The target is a thioredoxin-dependent peroxiredoxin from Pseudomonadota: MTQLPNFLVTTVEADTSRHTTAQPQFIQRQINLQDYAKQSDKGLIVYFYPKDNSSGCSVQAQDFSQHLTQLQQLGYQVIGVSRDSVKSHEKFITNKQITFPLVSDTDEQLCQYFGIIAEKKLYGKVSLGVVRSTLIFDNTGKLVYEMRNVRAKGHMDKLLAVLPTL

The starting design is an 82-residue helical minibinder: NYLIEKFIIKLIILERRFKILDKMYDEAKAQGADPKIIALISNQVDITEEQIDHATLILGEWMKKDGKYTIDDLRNILEAVQ

The two are predicted to dock like this:
């Protein structure tokens, strides 16, 4: 049975309490995802994406931001995961007005824990990349649904269709 | 680095293709086009999105190995090609 891990992850999110500063502000935390899931009414949506600022990843982050209130009304919190640095996440959050936390998984600890890394081939080159995936956990941290190898466009519609059935 | 420049060009081409396909998809949906046509466009959007994701990862790996690029350089390139 798959659980959220016990190890800490680094998150970054916008600090919306400081509207009057000329510079954007951020909150960086070390969190346990099981504890984070307990704060939700029903569960935690953890989605994995390849790279900050790419077209597909930007679409997906904006979709989650635009639907965040609706997902929370269904009882779910949202967290995004990529192998990008905290500094990259800060710029991504600012550029795309992301309203939920992002995990900076630079050592791939979280991605490897869930088996989200796969070989990818393009123009004869092979690399290890994050498979675009969304994992849904209940508020005890138990995996209840998974969507692997998803596309960014249209993903929110599919997610919203499945969440009420869980 | 010549390989990095070649991959930037590939990324530019893929991003332009993605924009065209994404617009075609939205227009086909809005016009109530044949579901089979919408599915064909959707498949091409998916393929192009995956190609962009892979090209971005490869570019990032090569820029890191090169050592002459910062995190800001990759982000600036990614924004410029969109």
């Amino acid at each position: 049975m798959t659980q959220l891990p016990n190890f800490l992850v680094t998150t970054v999110e916008a600090d919306t309490s400081r509207h009057t500063t000329a510079q954007p502000q951020f909150i960086q935390r070390q969190i346990n995802l099981q504890d984070y899931a307990k704060q939700s009414d029903k569960g935690l949506i953890v989605y994995f994406y390849p790279k900050d600022n790419s077209s597909g990843c930007s679409v997906q982050a904006q979709d989650f931001s635009q639907h965040l209130t609706q997902l929370q009304q269904l009882g779910y919190q949202v967290i995004g995961v990529s192998r990008d640095s905290v500094k990259s996440h800060e710029k991504f959050i600012t550029n795309k007005q992301i309203t939920f936390p992002l995990v900076s998984d630079t050592d791939e600890q979280l991605c490897q824990y869930f088996g989200i890394i796969a070989e990818k081939k393009l123009y004869g080159k092979v690399s290890l990349g994050v498979v675009r995936s969304t994992l849904i956990f209940d508020n005890t941290g138990k995996l209840v649904y998974e969507m692997r190898n998803v596309r960014a466009k249209g993903h929110m519609d599919k997610l919203l269709a499945v969440l009420p059935t869980l | 680095n010549y390989l990095i420049e070649k991959f930037i060009i590939k990324l530019i081409i893929l991003e332009r293709r993605f924009k065209i396909l994404d617009k075609m998809y939205d227009e086909a949906k809005a016009q109530g086009a044949d579901p089979k046509i919408i599915a064909l466009i959707s498949n091409q959007v998916d393929i192009t999105e995956e190609q962009i994701d892979h090209a971005t990862l490869i570019l990032g790996e090569w820029m890191k190995k090169d050592g002459k690029y910062t995190i800001d350089d990759l982000r600036n390139i990614l924004e410029a090609v969109q």

The target site includes a loop and helix from Pro50 to Val59, the strands and turn from Lys120 to Val130, and a basic patch of Arg132, Arg151 and Lys153. Ser85, Lys91, Asn95 and Lys96 add a polar flank. All structures and binding effects here are model predictions, not experimental findings.

## Trial 1

Does the Ile58Val/Glu61Phe variant hold onto the target as well as the starting design? No, it is predicted to hold less well. Neither binder can be placed reliably, so contacts cannot explain these helix 2 mutations. The start remains the reference, meaning the best design so far.

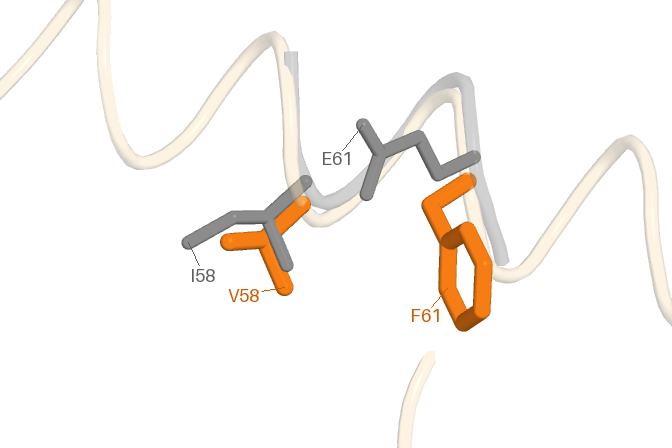
Ile58Val/Glu61Phe, with the old binder overlaid on the new pose, old side chains gray and new ones orange; target residues, blue elsewhere, are too distant to draw. The close-ups each come from a single predicted structure, whose polar contacts are dashed; the text counts only contacts that most of the models share.

## Trial 2

Would His54Ser make the binder bind any differently? Yes, far more strongly in the prediction, and it becomes the reference. The binder now takes a defined position, with Ser54 on helix 2 just grazing target Lys120, Lys121 and Leu122. Histidine may be too bulky to sit against this strand.

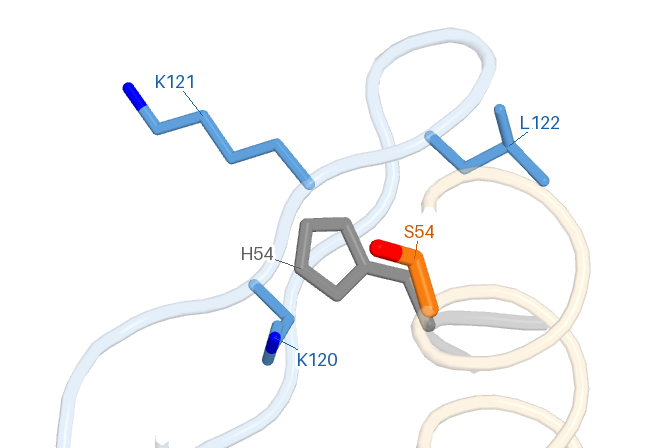
His54Ser beside target Lys120, Lys121 and Leu122.

## Trial 3

Would Glu49Lys/Arg75Leu outcompete the reference? No, it is expected to lose badly, and no reliable complex emerges. In the reference, Glu49 on helix 2 forms salt bridges with target Arg132 and Arg151, while Arg75 on helix 3 rests against target Lys91. A lysine facing two arginines is the likelier problem, though the mutations are not separated.

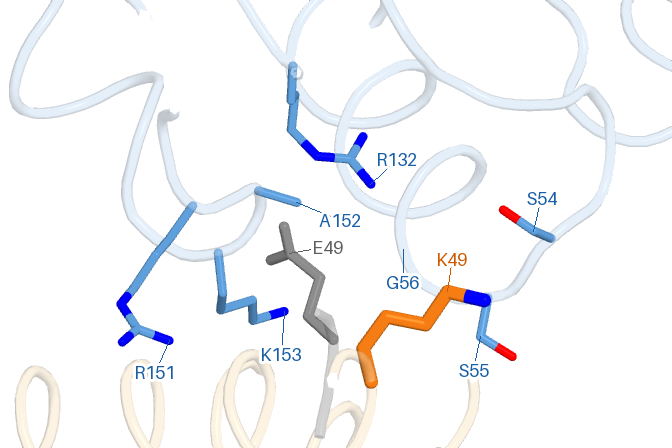
Glu49Lys near target Arg132, Arg151 and Ala152.

## Trial 4

How does Ile58Ala alter the interaction? It greatly diminishes predicted binding, leaving the binder's placement uncertain. Ile58 lies against target Leu122, Lys125, Val126 and Ser127, and alanine is probably too small to cover that strand surface.

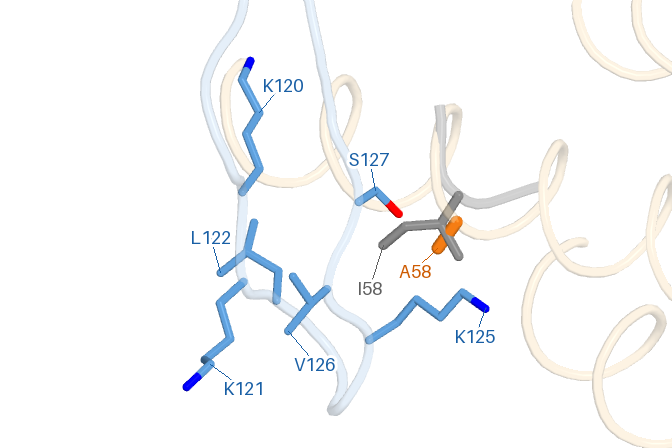
Ile58Ala beside target Leu122, Lys125, Val126 and Ser127.

## Trial 5

Does the Asp22Tyr variant still hold on as well? Yes, it is modelled to hold even better, and becomes the reference. This helix 1 position gives up a salt bridge to target Lys153 but still touches it, and now reaches target Val59. Lys153 also loses binder Asp26, pairing instead with Ser42 and Asp46. Covering the nonpolar valine plausibly helps.

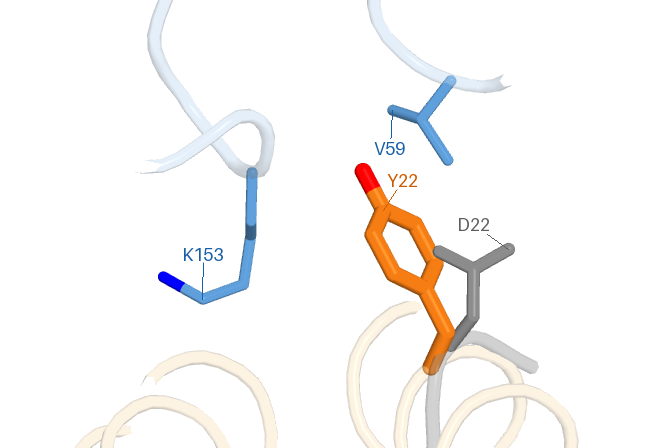
Asp22Tyr with target Val59 and Lys153.

## Trial 6

Would Lys10Ile/Ile71Glu bind any differently from the reference? Yes, computed binding is stronger, and both mutations are carried forward. On helix 1, Ile10 meets target Tyr123 as lysine did. On helix 3, Glu71 trades a faint contact with target Lys51 for a hydrogen bond to Ser85. Binder Arg75 gains target Asn53, while binder Phe7 leaves Tyr123. Either mutation could be responsible.

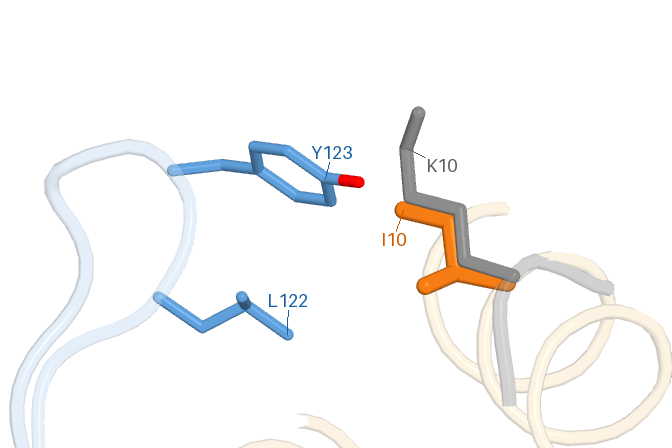
Lys10Ile beside target Leu122 and Tyr123.

## Trial 7

Would Tyr25Asp beat the reference to the target? No, it is predicted to fall far behind, with no dependable binding geometry. Tyr25 on helix 1 leans against target Lys153. A short carboxylate apparently cannot replace the ring's packing, despite its complementary charge.

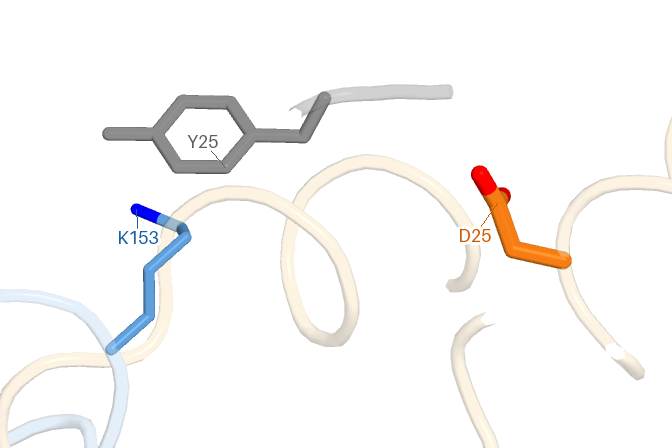
Tyr25Asp overlaid on the reference pose, near target Lys153.

## Trial 8

What does Glu49Asp do to the interaction? It sharply weakens modelled binding, and the binder has no settled position. Besides bridging two arginines, Glu49 hydrogen-bonds to the backbone of target Ala152. Aspartate keeps the charge but is one carbon shorter, suggesting that reach matters too.

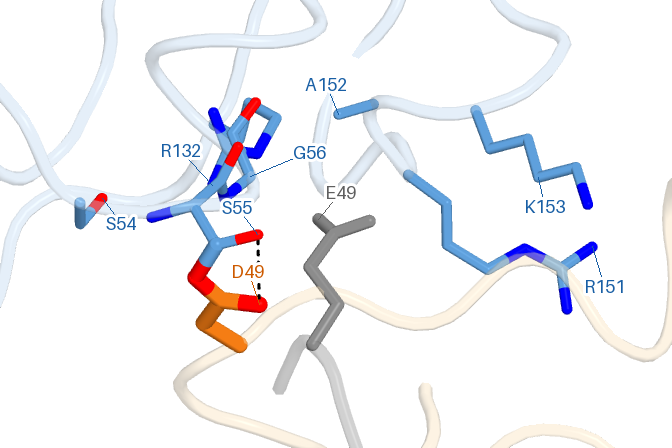
Glu49Asp near target Arg132, Arg151 and Ala152.

## Trial 9

Does Tyr22Trp hold the target as well as the reference? Yes, about as well in the prediction, and tyrosine stays. Tryptophan keeps the contacts with target Val59 and Lys153, so either ring seems suitable. Binder Glu15, Phe18 and Leu78 each lose a contact, without evident net cost.

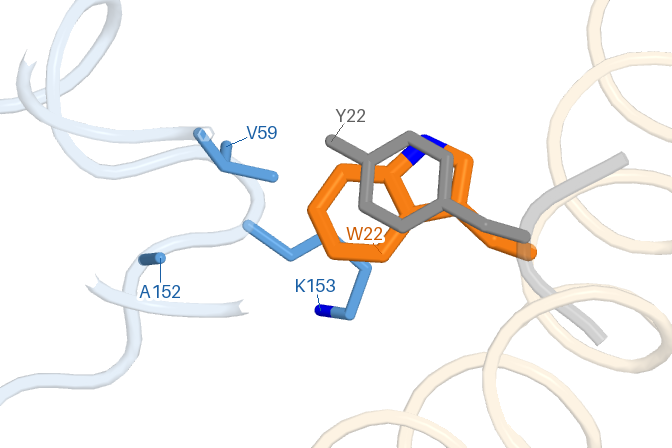
Tyr22Trp with target Val59, Ala152 and Lys153.

## Trial 10

Would Arg75Phe change how strongly the binder binds? Yes, binding is expected to be far weaker, and the complex becomes uncertain. Arg75 touches target Asn53 and Lys91, despite sharing the lysine's charge. Phenylalanine removes that repulsion, but a rigid, nonpolar ring may suit this polar flank poorly.

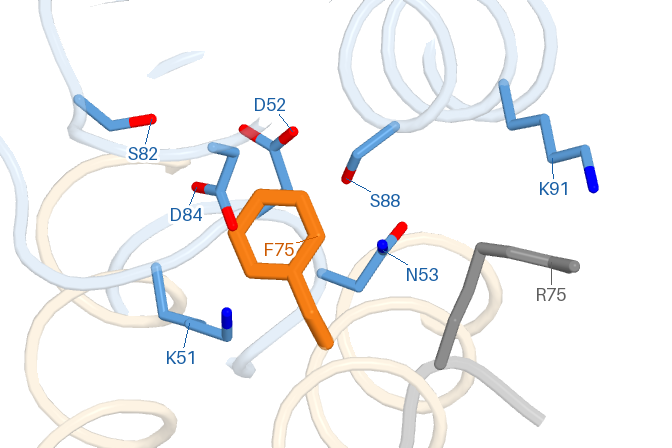
Arg75Phe overlaid on the reference pose, near target Asn53, Asp84 and Lys91.

## Trial 11

Would Val45Tyr outcompete the reference? No, it is predicted to lose by a wide margin and cannot be placed reliably. Val45 on helix 2 sits against target Lys153, already surrounded by binder side chains, so tyrosine probably overcrowds the spot.

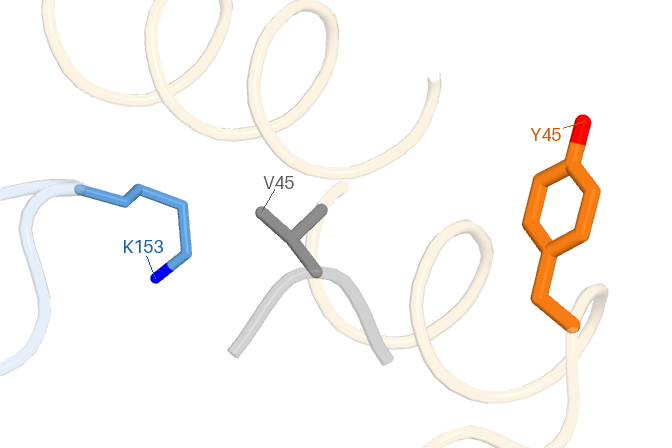
Val45Tyr overlaid on the reference pose, near target Lys153.

## Trial 12

How does Glu79Asn affect the interaction? Computed binding is essentially unaltered, and the reference stands. Glu79 on helix 3 hydrogen-bonds to target Asn95, whereas asparagine only brushes target Asn53 and Asn95. That bond appears to contribute little.

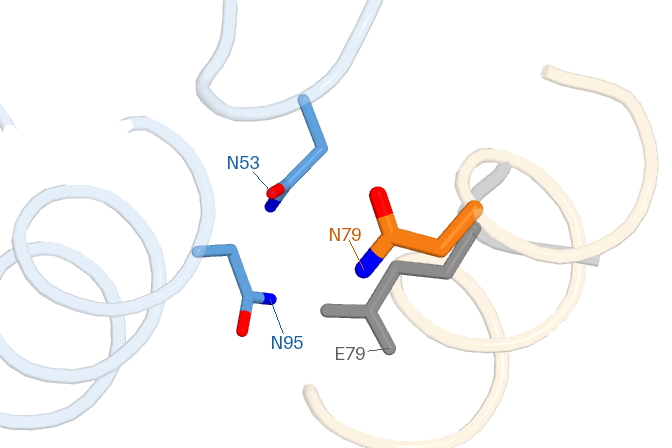
Glu79Asn beside target Asn53 and Asn95.

## Trial 13

Does Glu15Tyr/Glu49Gln keep its hold on the target? No, its predicted hold is much poorer. On helix 1, Tyr15 keeps a hydrogen bond to the backbone of target Ser55 but loses the one to its side chain. Gln49 merely skims target Gly56 and Arg132, without salt bridges. Binder Asp53 also loses target Arg151, and Phe18 and Tyr22 leave target Val59. Neutralizing position 49 is a plausible cause, though not isolated.

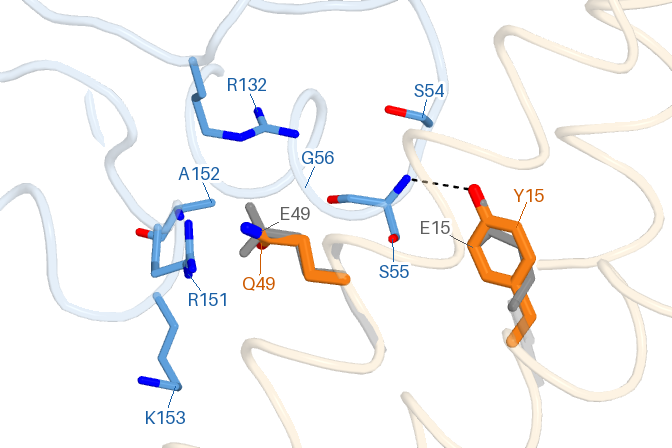
Glu15Tyr/Glu49Gln near target Ser55, Gly56, Arg132 and Arg151.

## Trial 14

Would Phe7Ala/Glu61Gln bind any differently? Yes, it is modelled to bind more weakly. On helix 1, Ala7 loses the ring's contact with target Lys125, while Gln61 preserves the hydrogen bond to target Ser127 and adds packing there. Binder Arg75 slips off target Asn53. The missing ring may explain the decline, but either mutation could contribute.

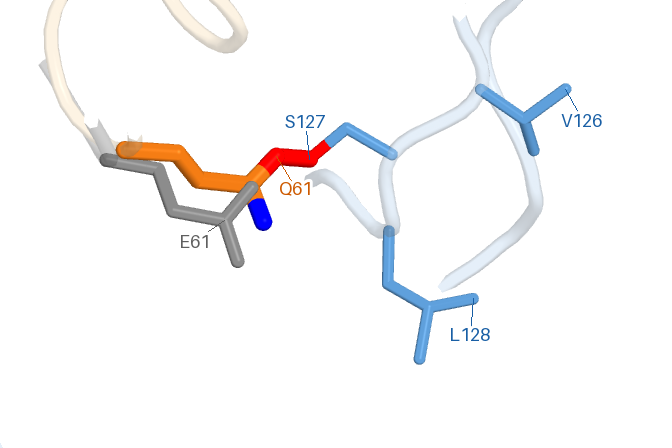
Glu61Gln beside target Val126, Ser127 and Leu128.

## Trial 15

Would Glu15Arg/Ser42Arg win the target from the reference? No, it is expected to lose heavily, with no clear docking position. Glu15 hydrogen-bonds to target Ser55, and Ser42 on helix 2 to target Lys153. The arginines may disrupt both links while adding positive charge near the basic patch.

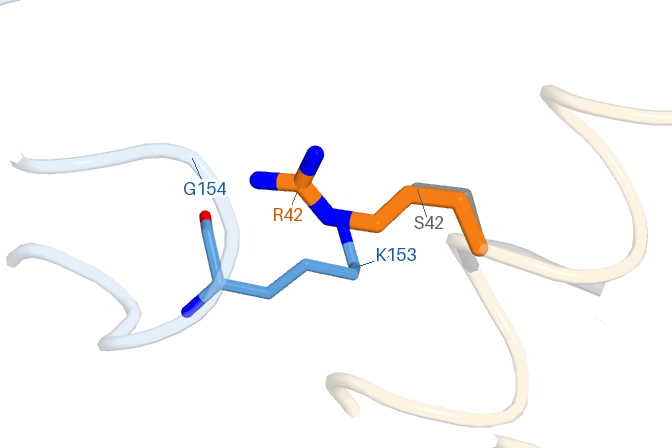
Ser42Arg overlaid on the reference pose, near target Lys153 and Gly154.

## Trial 16

How does Ser42Asp/Glu49Gln alter the interaction? Predicted binding is greatly diminished. Asp42 replaces a hydrogen bond with salt bridges to target Arg151 and Lys153, and binder Asp46 gains one to Arg151. Gln49, however, makes only a hydrogen bond to the backbone of target Gly56, and helix 1 loses its packing against target Val59. Extra salt bridges nearby seemingly cannot replace those of Glu49.

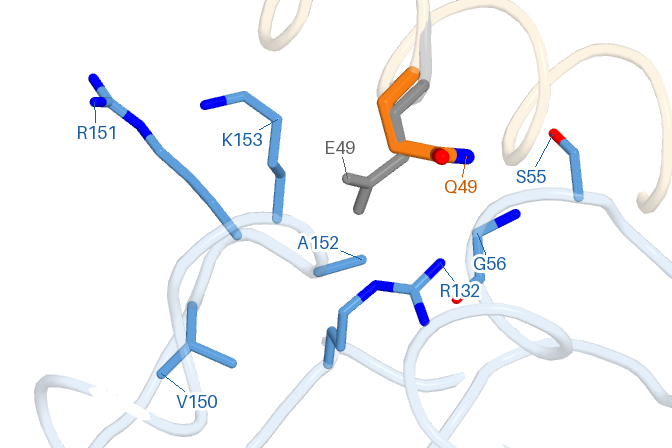
Glu49Gln near target Gly56, Arg132 and Arg151.

## Trial 17

Does Phe18Met/Ser42Asp hold on as well as the reference? No, its computed hold is far weaker, and its placement is unresolved. Phe18 on helix 1 covers target Ser55 and Val59, while Ser42 bonds to target Lys153. Flexible methionine may pack less well, or aspartate may fit poorly; the two effects cannot be separated.

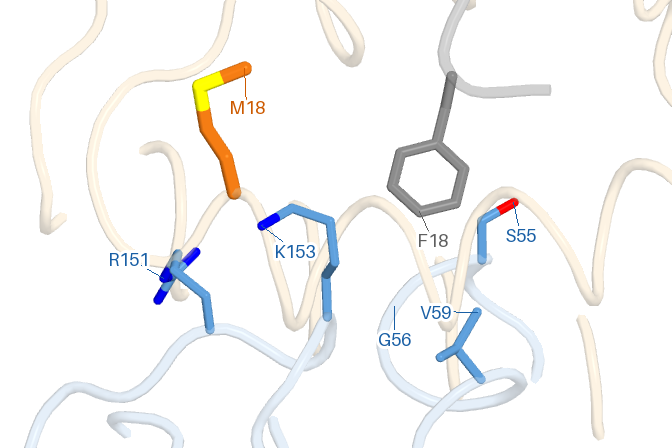
Phe18Met overlaid on the reference pose, near target Ser55, Gly56 and Val59.

## What does this target want from a binder?

The best design is the reference from trial 6, carrying Lys10Ile/Asp22Tyr/His54Ser/Ile71Glu and predicted to bind far better than the start: NYLIEKFIIILIILERRFKILYKMYDEAKAQGADPKIIALISNQVDITEEQIDSATLILGEWMKKDGKYTEDDLRNILEAVQ

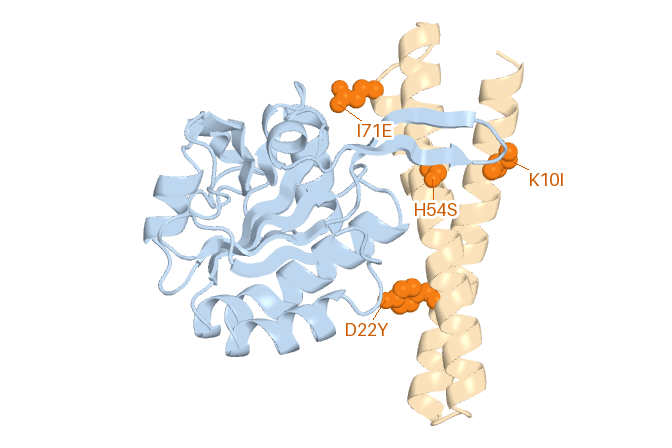
The final complex, with the target pale blue, the binder pale orange and side chains that differ from the start as orange spheres.

The predictions favor an acidic helix 2 facing the target's arginines. Binder Glu49 appears central, needing both charge and length, with Asp46, Glu50 and Asp53 adding salt bridges. The same helix does best with small Ser54 and bulky, nonpolar Ile58 against the target's strands, and compact Val45 beside target Lys153.

On helix 1, they favor aromatic rings at positions 22 and 25 around target Val59 and Lys153. Support for binder Phe7, Ile10, Glu15, Phe18, Ser42 and Glu71 comes only from paired mutations. On helix 3, arginine is preferred at 75, while 79 accepts glutamate or asparagine.

The predictions argue against shortening Glu49 or changing its charge, adding bulk at 45 or 54, trimming 25 or 58, and making 75 nonpolar. Negative charge alone is not enough: it seems to help only where it reaches its partner and leaves the packing intact.